# Nanobody mutants against a Pseudomonas DUF5625 protein

The target is a DUF5625 family protein from the Pseudomonas syringae group.

Target sequence: MINLTIEDDDSYAVQLDYPYVEGDSSGRKKIWVAAGGDVQKASGHWEATGAPFDIETIVLDAQSGVEIHHSSVAHPKLTSWGSGALRAEVSRLRLKEGNYKVLVRRIGSAGDLVGVKVNVSVVKAYHGK

Starting nanobody (VHH), numbered sequentially along the chain: QVQLQESGGGLVQAGGSLRLSCAASGGTISEYTMAWFRQAPGKAREFAAGIDGILGITDYEDSVKGRFTISRDNAKNTMYLQMNSLKPEDTAVYYCAATRRVPLYGLNRQDLYSYWGKGTQVTVSS

Here is the predicted structure of the unmutated complex.
Amino acid sequence: MINLTIEDDDSYAVQLDYPYVEGDSSGRKKIWVAAGGDVQKASGHWEATGAPFDIETIVLDAQSGVEIHHSSVAHPKLTSWGSGALRAEVSRLRLKEGNYKVLVRRIGSAGDLVGVKVNVSVVKAYHGK
Amino acid sequence: QVQLQESGGGLVQAGGSLRLSCAASGGTISEYTMAWFRQAPGKAREFAAGIDGILGITDYEDSVKGRFTISRDNAKNTMYLQMNSLKPEDTAVYYCAATRRVPLYGLNRQDLYSYWGKGTQVTVSS
Repeated sequence: MINLTIEDDDSYAVQLDYPYVEGDSSGRKKIWVAAGGDVQKASGHWEATGAPFDIETIVLDAQSGVEIHHSSVAHPKLTSWGSGALRAEVSRLRLKEGNYKVLVRRIGSAGDLVGVKVNVSVVKAYHGK
Repeated sequence: QVQLQESGGGLVQAGGSLRLSCAASGGTISEYTMAWFRQAPGKAREFAAGIDGILGITDYEDSVKGRFTISRDNAKNTMYLQMNSLKPEDTAVYYCAATRRVPLYGLNRQDLYSYWGKGTQVTVSS
């Protein structure tokens, strides 16, 4: 469970973070593979199988306890990386200024991710060009 | 925030060679997937070559395969594009680009890339 304070009305992403040691390309690659990260097949096509588990996300208003969001994603795929973590976005929602509790639950096996630390973070949703 | 600066462009005769450089600052290139795009006059910007940051896999647009080679020098924090057997149709502004996004469905999508250089002109005369 994460206590979350939102200061700006915006879209936010809930994500898993898989830490790696910066500069350890071999360790980073092992986690990438274990999380079912994107690879190029012999045909030239890219494919990602995703993590060996599902993720459920629940967001509550911290004061009232009212559930404001409930979602799940099967086999979450990696979406970004860098600064010491591989990341998988597992939910996206619009939040108004306020305080929330975020619950993220793994459903199923860790698979080859056994022994890999997994953190949860919430960030403003990416607004690319 | 990584900043990218291209260099090495210029005028070259058809059949000649150039090597473009993309120097990075404010970020380490081993933490990014990177690519070269090019834009010919009056045309949309198109993918030329890319290198995946995790796996190191390279990909090329069909018209440059066998003639262009993308590479990185992590010690110099610089990406290169070696362009051989240049043709007049290679004339374009060449941009380097970088992203921390996972390249779902390949390296060639322009909207994958978050950081862009200002471009360097390559002109190939017949």

All structures and binding changes here are computed predictions, not laboratory measurements.

## The CDR loops around target Trp46, Trp81 and Arg28

The first mutant, D52L/P103A, ranks far lower than the starting design. In the original, CDR2 Asp52 rests against target Trp46, and CDR3 Pro103 grazes target Asp38 and Trp46. The mutant has no reliable docked position, so its contacts cannot explain the drop. The starting design remains the incumbent.

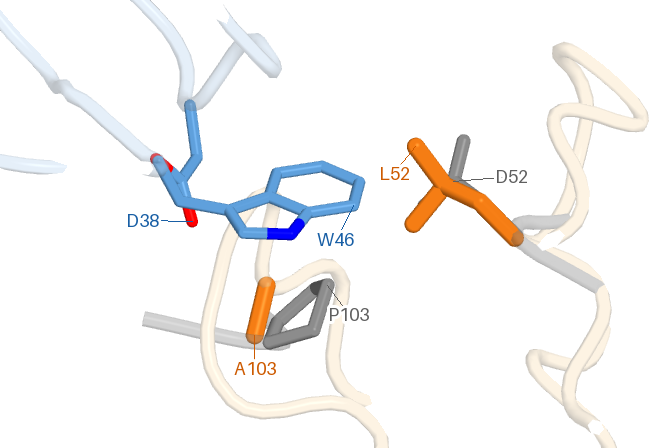
D52L/P103A overlaid on the earlier pose near target Asp38 and Trp46, with old side chains gray, new ones orange and target residues blue. Throughout, dashed lines are the polar contacts of just the one model drawn; the description keeps to bonds found in a majority of the models.

For G53D/R100N/G106V, predicted binding is much weaker. CDR3 Arg100 normally pairs its backbone with target Trp81, lies against target Gly82 and hydrogen-bonds to target Ser83. Binder Gly53 and Gly106 only skim the target. The mutant cannot be placed with confidence; side chains at the glycines may crowd the loops, or asparagine may be too short to replace arginine.

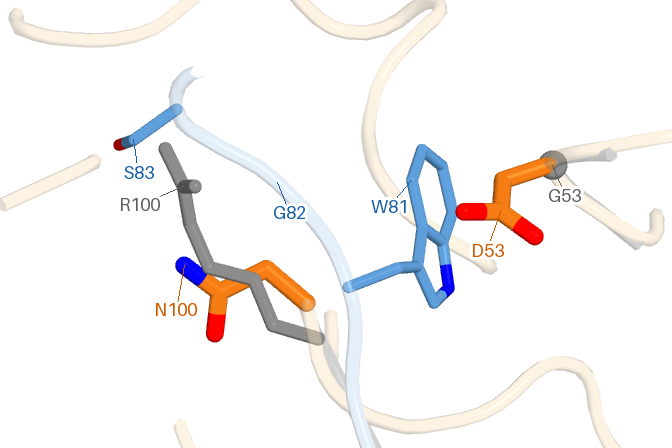
R100N and G53D overlaid on the earlier pose, with target Trp81, Gly82 and Ser83.

L55N/I57P is strongly disfavored by the calculation. In CDR2, Leu55 contacts target Lys29 and Val39, while Ile57 covers target Gln40 and Trp46. Asparagine makes a nonpolar contact polar, and proline restricts the backbone. Either could account for the uncertain docking.

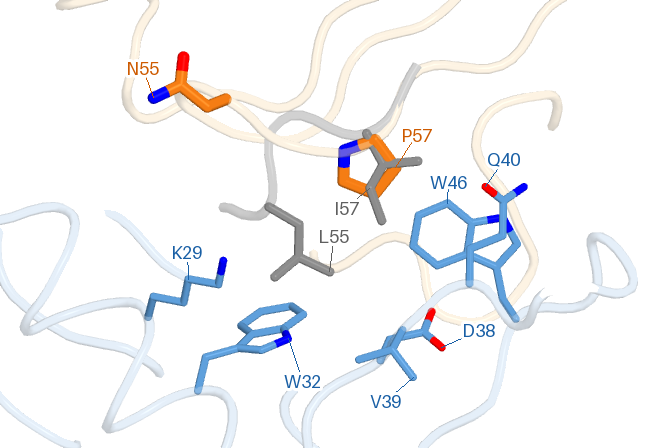
L55N/I57P overlaid on the earlier pose, with target Lys29, Val39, Gln40 and Trp46.

E31T/Y105R underperforms badly in silico and finds no dependable binding mode. CDR1 Glu31 forms a salt bridge with target Arg28 and a hydrogen bond to target Tyr20, although it also sits near the like-charged target Glu22. Threonine cannot keep the salt bridge. Replacing CDR3 Tyr105 with arginine also brings positive charge near target Lys77, so both mutations are suspects.

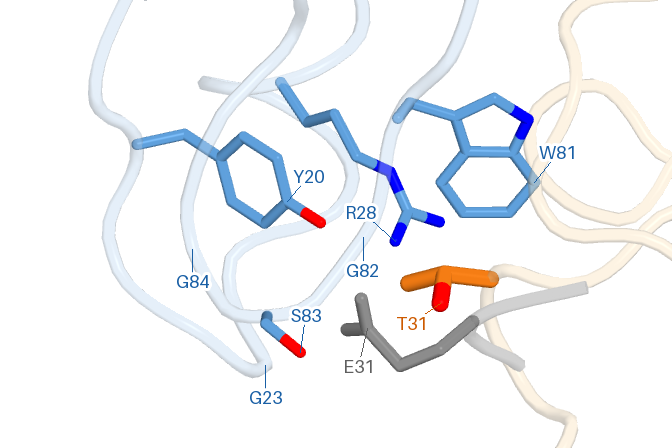
E31T overlaid on the earlier pose, with target Tyr20, Arg28 and Trp81.

Predicted affinity is lower for S30Y/G106V. CDR1 Ser30 hydrogen-bonds to target Arg28 through its backbone, which tyrosine could in principle do too, and CDR3 Gly106 lies just within reach of target Trp46. Both mutations add bulk, which may be the difficulty, but the modelled complex is too uncertain to show it.

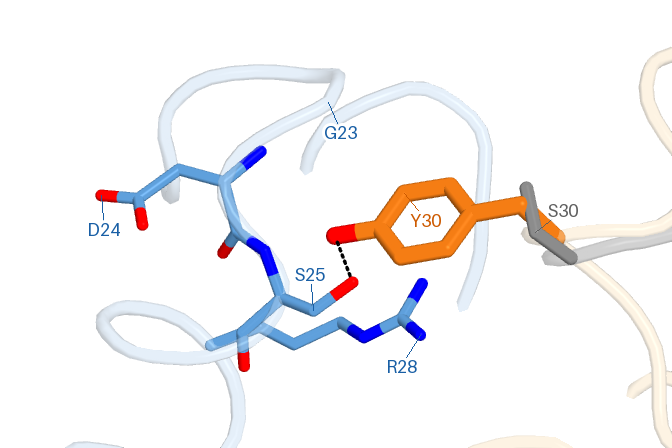
S30Y beside target Gly23, Asp24, Ser25 and Arg28.

G53R/Y105I ranks far below the incumbent, with no trustworthy placement. CDR2 Gly53 sits close to target Arg28 and Trp81, and binder Tyr105 brushes target Asp38, Trp46 and Lys77. Both an acidic and a basic residue at 53 have now appeared in disfavored mutants. That suggests a need for glycine's size or flexibility, though neither is tested alone.

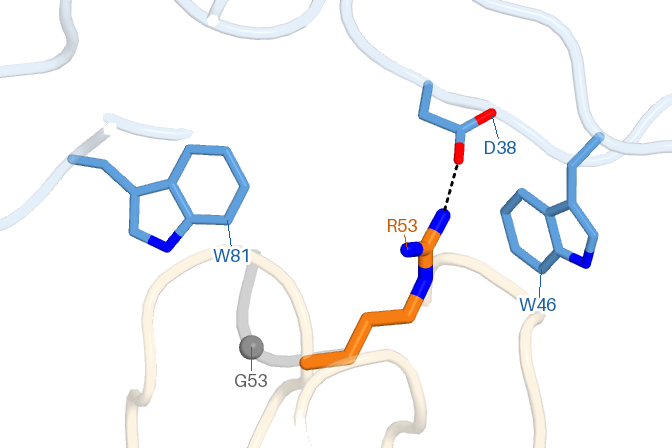
G53R with target Asp38, Trp46 and Trp81.

## CDR3 and the target's Thr79–Gly82 strand

V102A/P103A ranks higher and becomes the incumbent. Binder Ala102 keeps the backbone pairing with target Thr79, while giving up valine's contacts with target Trp32, Leu78 and Ser80. Binder Ala103 gains a backbone hydrogen bond to target Asp38, plausibly because alanine has the amide hydrogen that proline lacks.

Elsewhere, binder Glu31 gains a backbone hydrogen bond to target Trp81, and binder Arg100 settles against that tryptophan while losing its bond to target Ser83. Smaller side chains may let the loop seat better. P103A was also in the first mutant, so its effect seems to depend on its partner.

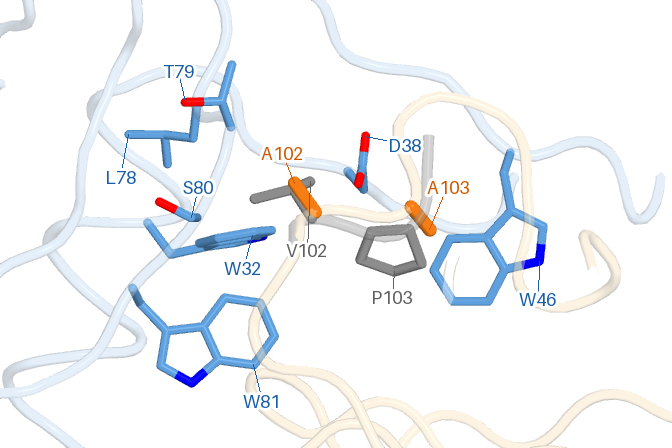
V102A/P103A with target Trp32, Asp38, Leu78, Thr79 and Ser80.

The calculation heavily disfavors Y32H/I54E/R100M. CDR2 Ile54 nestles among target Arg28, Lys29, Trp32 and Trp81, a pocket of aromatic rings and long side chains where a carboxylate may be costly to bury. The mutant also alters binder Tyr32 and Arg100, both next to target Trp81. With its docking unresolved, the three effects cannot be separated.

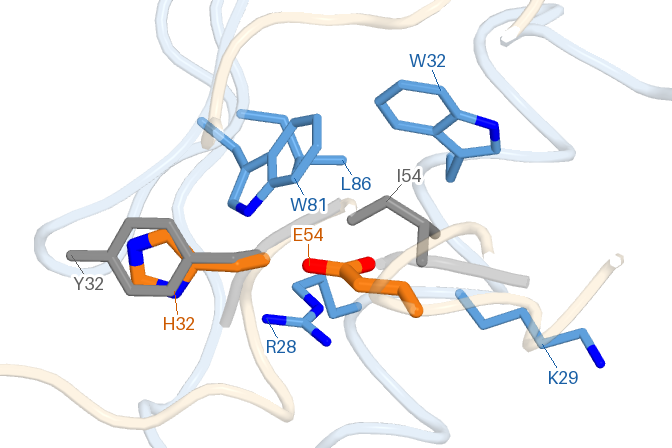
I54E and Y32H overlaid on the earlier pose, with target Arg28, Lys29, Trp32 and Trp81.

Predicted binding is also much weaker for Y32L/L55N, which yields no credible complex. CDR1 Tyr32 has only slight contact with target Trp81, whereas binder Leu55 now lies against target Lys29, Trp32 and Val39. This second poor result with L55N hints that the position needs a nonpolar side chain, although losing the tyrosine could matter too.

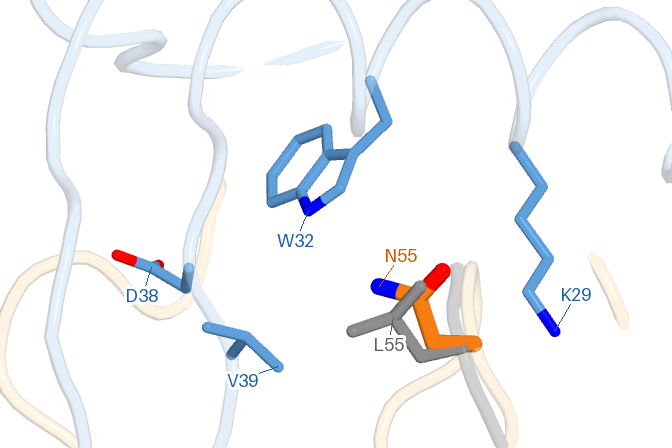
L55N overlaid on the earlier pose, with target Lys29, Trp32 and Val39.

E31L/L104F falls far behind in silico. Leucine at binder position 31 cannot form the salt bridge to target Arg28 or the side-chain bond to target Tyr20. CDR3 Leu104 bonds to target Asp38 through its backbone and touches target Lys77, and phenylalanine may be too bulky there. Both explanations are inferences, since the mutant's position is uncertain.

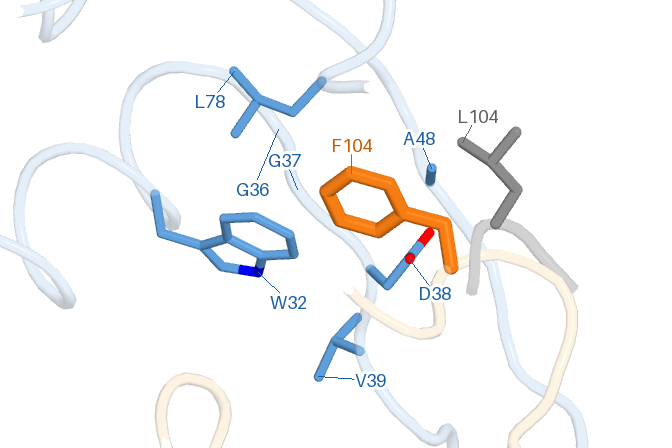
L104F overlaid on the earlier pose, with target Asp38, Ala48 and Leu78.

R100P/A102R/A103Y has far lower predicted affinity. In the incumbent, these CDR3 residues make backbone hydrogen bonds to target Trp81, Thr79 and Asp38, respectively. Proline removes an amide hydrogen and can disrupt strand pairing, while arginine and tyrosine put large groups where alanines fit. No convincing arrangement emerges to show which matters most.

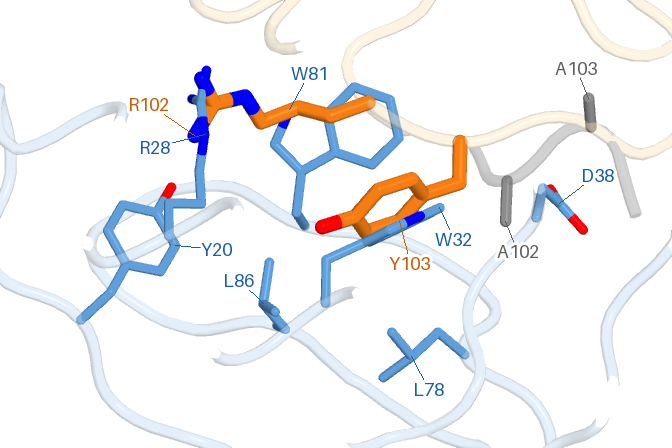
A102R and A103Y overlaid on the earlier pose, with target Trp32, Asp38, Leu78 and Trp81.

## CDR1 and CDR2 along the target's Arg28–Trp32 helix

S30G/I54L ranks far lower, despite its modest chemistry. Glycine could retain binder Ser30's backbone bond to target Arg28, and leucine is as nonpolar as binder Ile54. The old contacts offer no clear explanation, and the new ones are unreliable. The pocket at target Trp32 and Trp81 may prefer isoleucine's branching, or glycine may loosen CDR1.

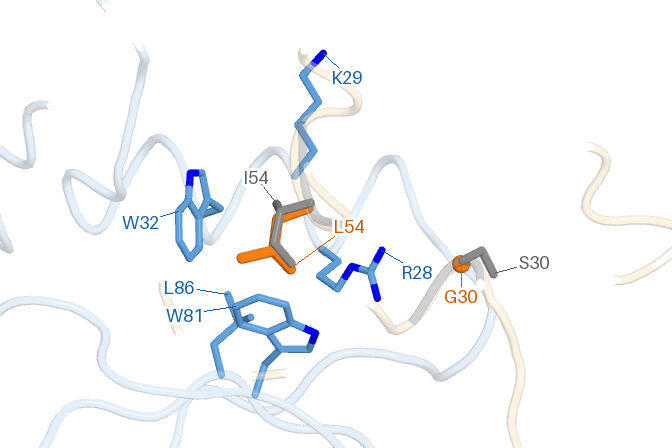
I54L and S30G with target Arg28, Lys29, Trp32 and Trp81.

With S30N/I54K/R101G, predicted binding is far weaker and the docking is again ambiguous. Lysine at binder position 54 would bring a positive charge beside target Arg28 and Lys29. CDR3 Arg101 only skirts target Thr79 to Trp81, but glycine could slacken that loop. Every replacement of binder Ser30 or Ile54 so far has been in a disfavored mutant.

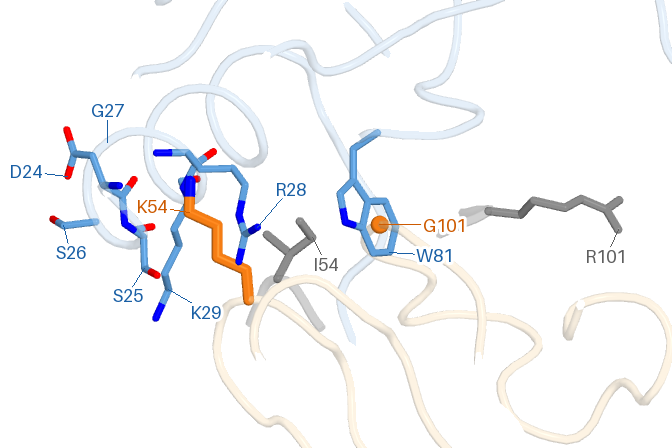
I54K and R101G overlaid on the earlier pose, with target Arg28, Lys29 and Trp81.

E31D/I57T outperforms the incumbent in silico and replaces it. Binder Asp31 keeps the salt bridge to target Arg28 and the backbone bond to target Trp81, but loses the bond to target Tyr20. Unlike the threonine and leucine tried here, it preserves the negative charge, which appears to be the important feature.

Binder Thr57 touches target Gln40 and Trp46 as isoleucine did, and binder Asp52 now sits near the like-charged target Asp38. These contacts do not explain the gain.

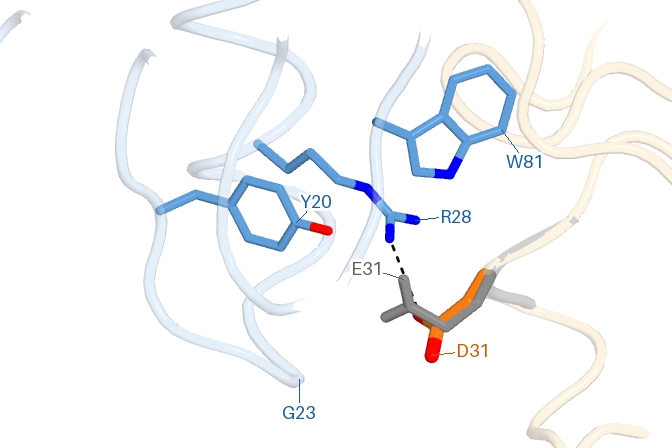
E31D with target Tyr20, Arg28 and Trp81.

## The surface around target Asp38 and Trp46

S30K/D52L is disfavored by a wide margin. Leucine at binder position 52 would remove the repulsion with target Asp38 and could still lie against target Trp46. Lysine at binder position 30, however, puts positive charge near target Arg28 and might offset any benefit. The model settles on no clear orientation.

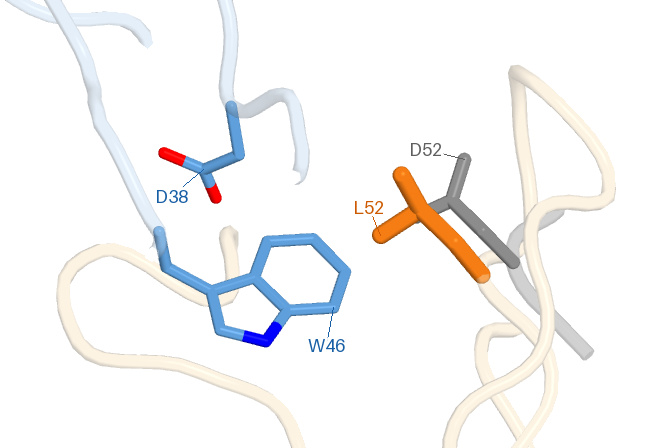
D52L beside target Asp38 and Trp46.

Predicted affinity drops sharply for D52L/N108F as well. CDR3 Asn108 has no consistent contact with the target, so any harm from phenylalanine may come through the shape of the loop. The complex is too poorly defined to tell whether this or the loss of binder Asp52, next to target Trp46, is responsible.

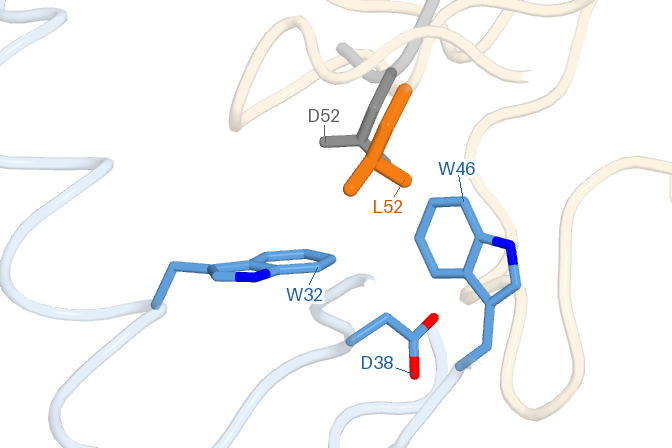
D52L with target Trp32, Asp38 and Trp46.

D52L/G56E/L104G is favored by the calculation and takes over as incumbent. Binder Leu52 contacts both target Trp32 and Trp46, and the charge repulsion with target Asp38 is gone. CDR2 Glu56 forms a salt bridge with target Lys29, where glycine had no lasting contact. Binder Leu104 had only a light touch on the target by this stage; Gly104 makes a backbone hydrogen bond to target Asp38, while binder Ala103 loses its own. Binder Asp59 also gains a hydrogen bond and packing with target Trp46.

D52L was in three strongly disfavored mutants, so it is not sufficient by itself. It may need the room or flexibility of Gly104, or the added salt bridge.

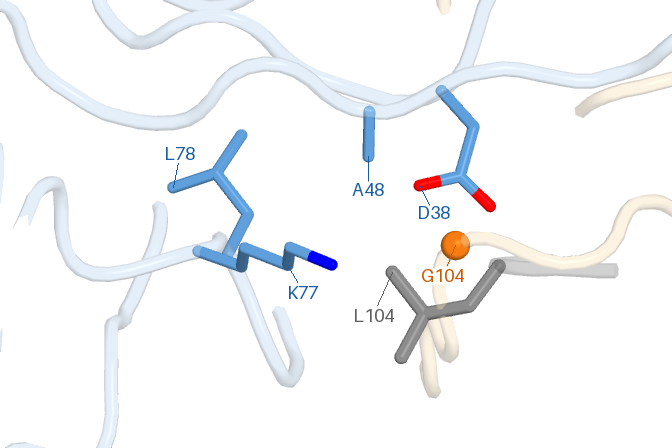
L104G with target Asp38, Ala48, Lys77 and Leu78.

## What the target wants from a binder

The best design carries E31D/D52L/G56E/I57T/V102A/P103A/L104G. It ranks far higher than the start, and its predicted interface is confident.

Final sequence: QVQLQESGGGLVQAGGSLRLSCAASGGTISDYTMAWFRQAPGKAREFAAGILGILETTDYEDSVKGRFTISRDNAKNTMYLQMNSLKPEDTAVYYCAATRRAAGYGLNRQDLYSYWGKGTQVTVSS

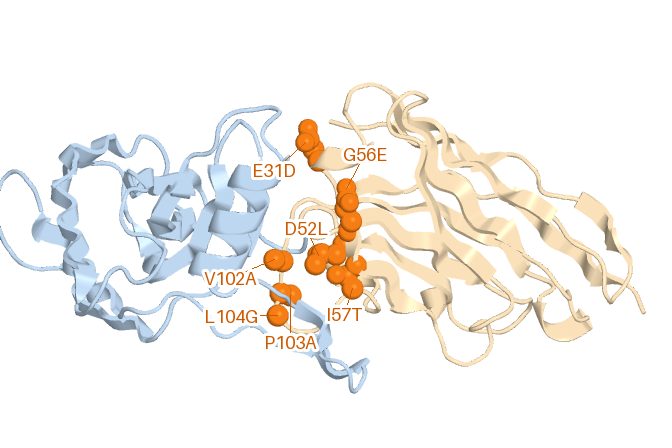
The whole final complex, with the target pale blue, the binder pale orange and side chains that differ from the start as orange spheres.

The predictions favor acidic residues facing the target's basic helix: binder Asp31 for Arg28 and binder Glu56 for Lys29. Between them, they favor nonpolar cover for the target's tryptophans. Binder Ile54 lies against Trp32 and Trp81, binder Leu55 against Trp32, and binder Leu52, given suitable accompanying mutations, against Trp32 and Trp46. Target Trp46 is further enclosed by binder Thr57, Asp59 and Leu107.

In CDR3, the predictions favor backbone hydrogen bonding. Binder Arg100 and Ala102 pair with target Trp81 and Thr79, and binder Gly104 bonds to target Asp38. Small side chains at binder positions 102 to 104 appear to suit this arrangement.

The calculation disfavors mutants that remove the charge at binder position 31, replace Ser30, Ile54 or Arg100, make position 55 polar, add side chains at Gly53 or Gly106, or put large groups at 102 to 104. Because every mutant combines several mutations, these preferences describe combinations, and no single residue's contribution is established.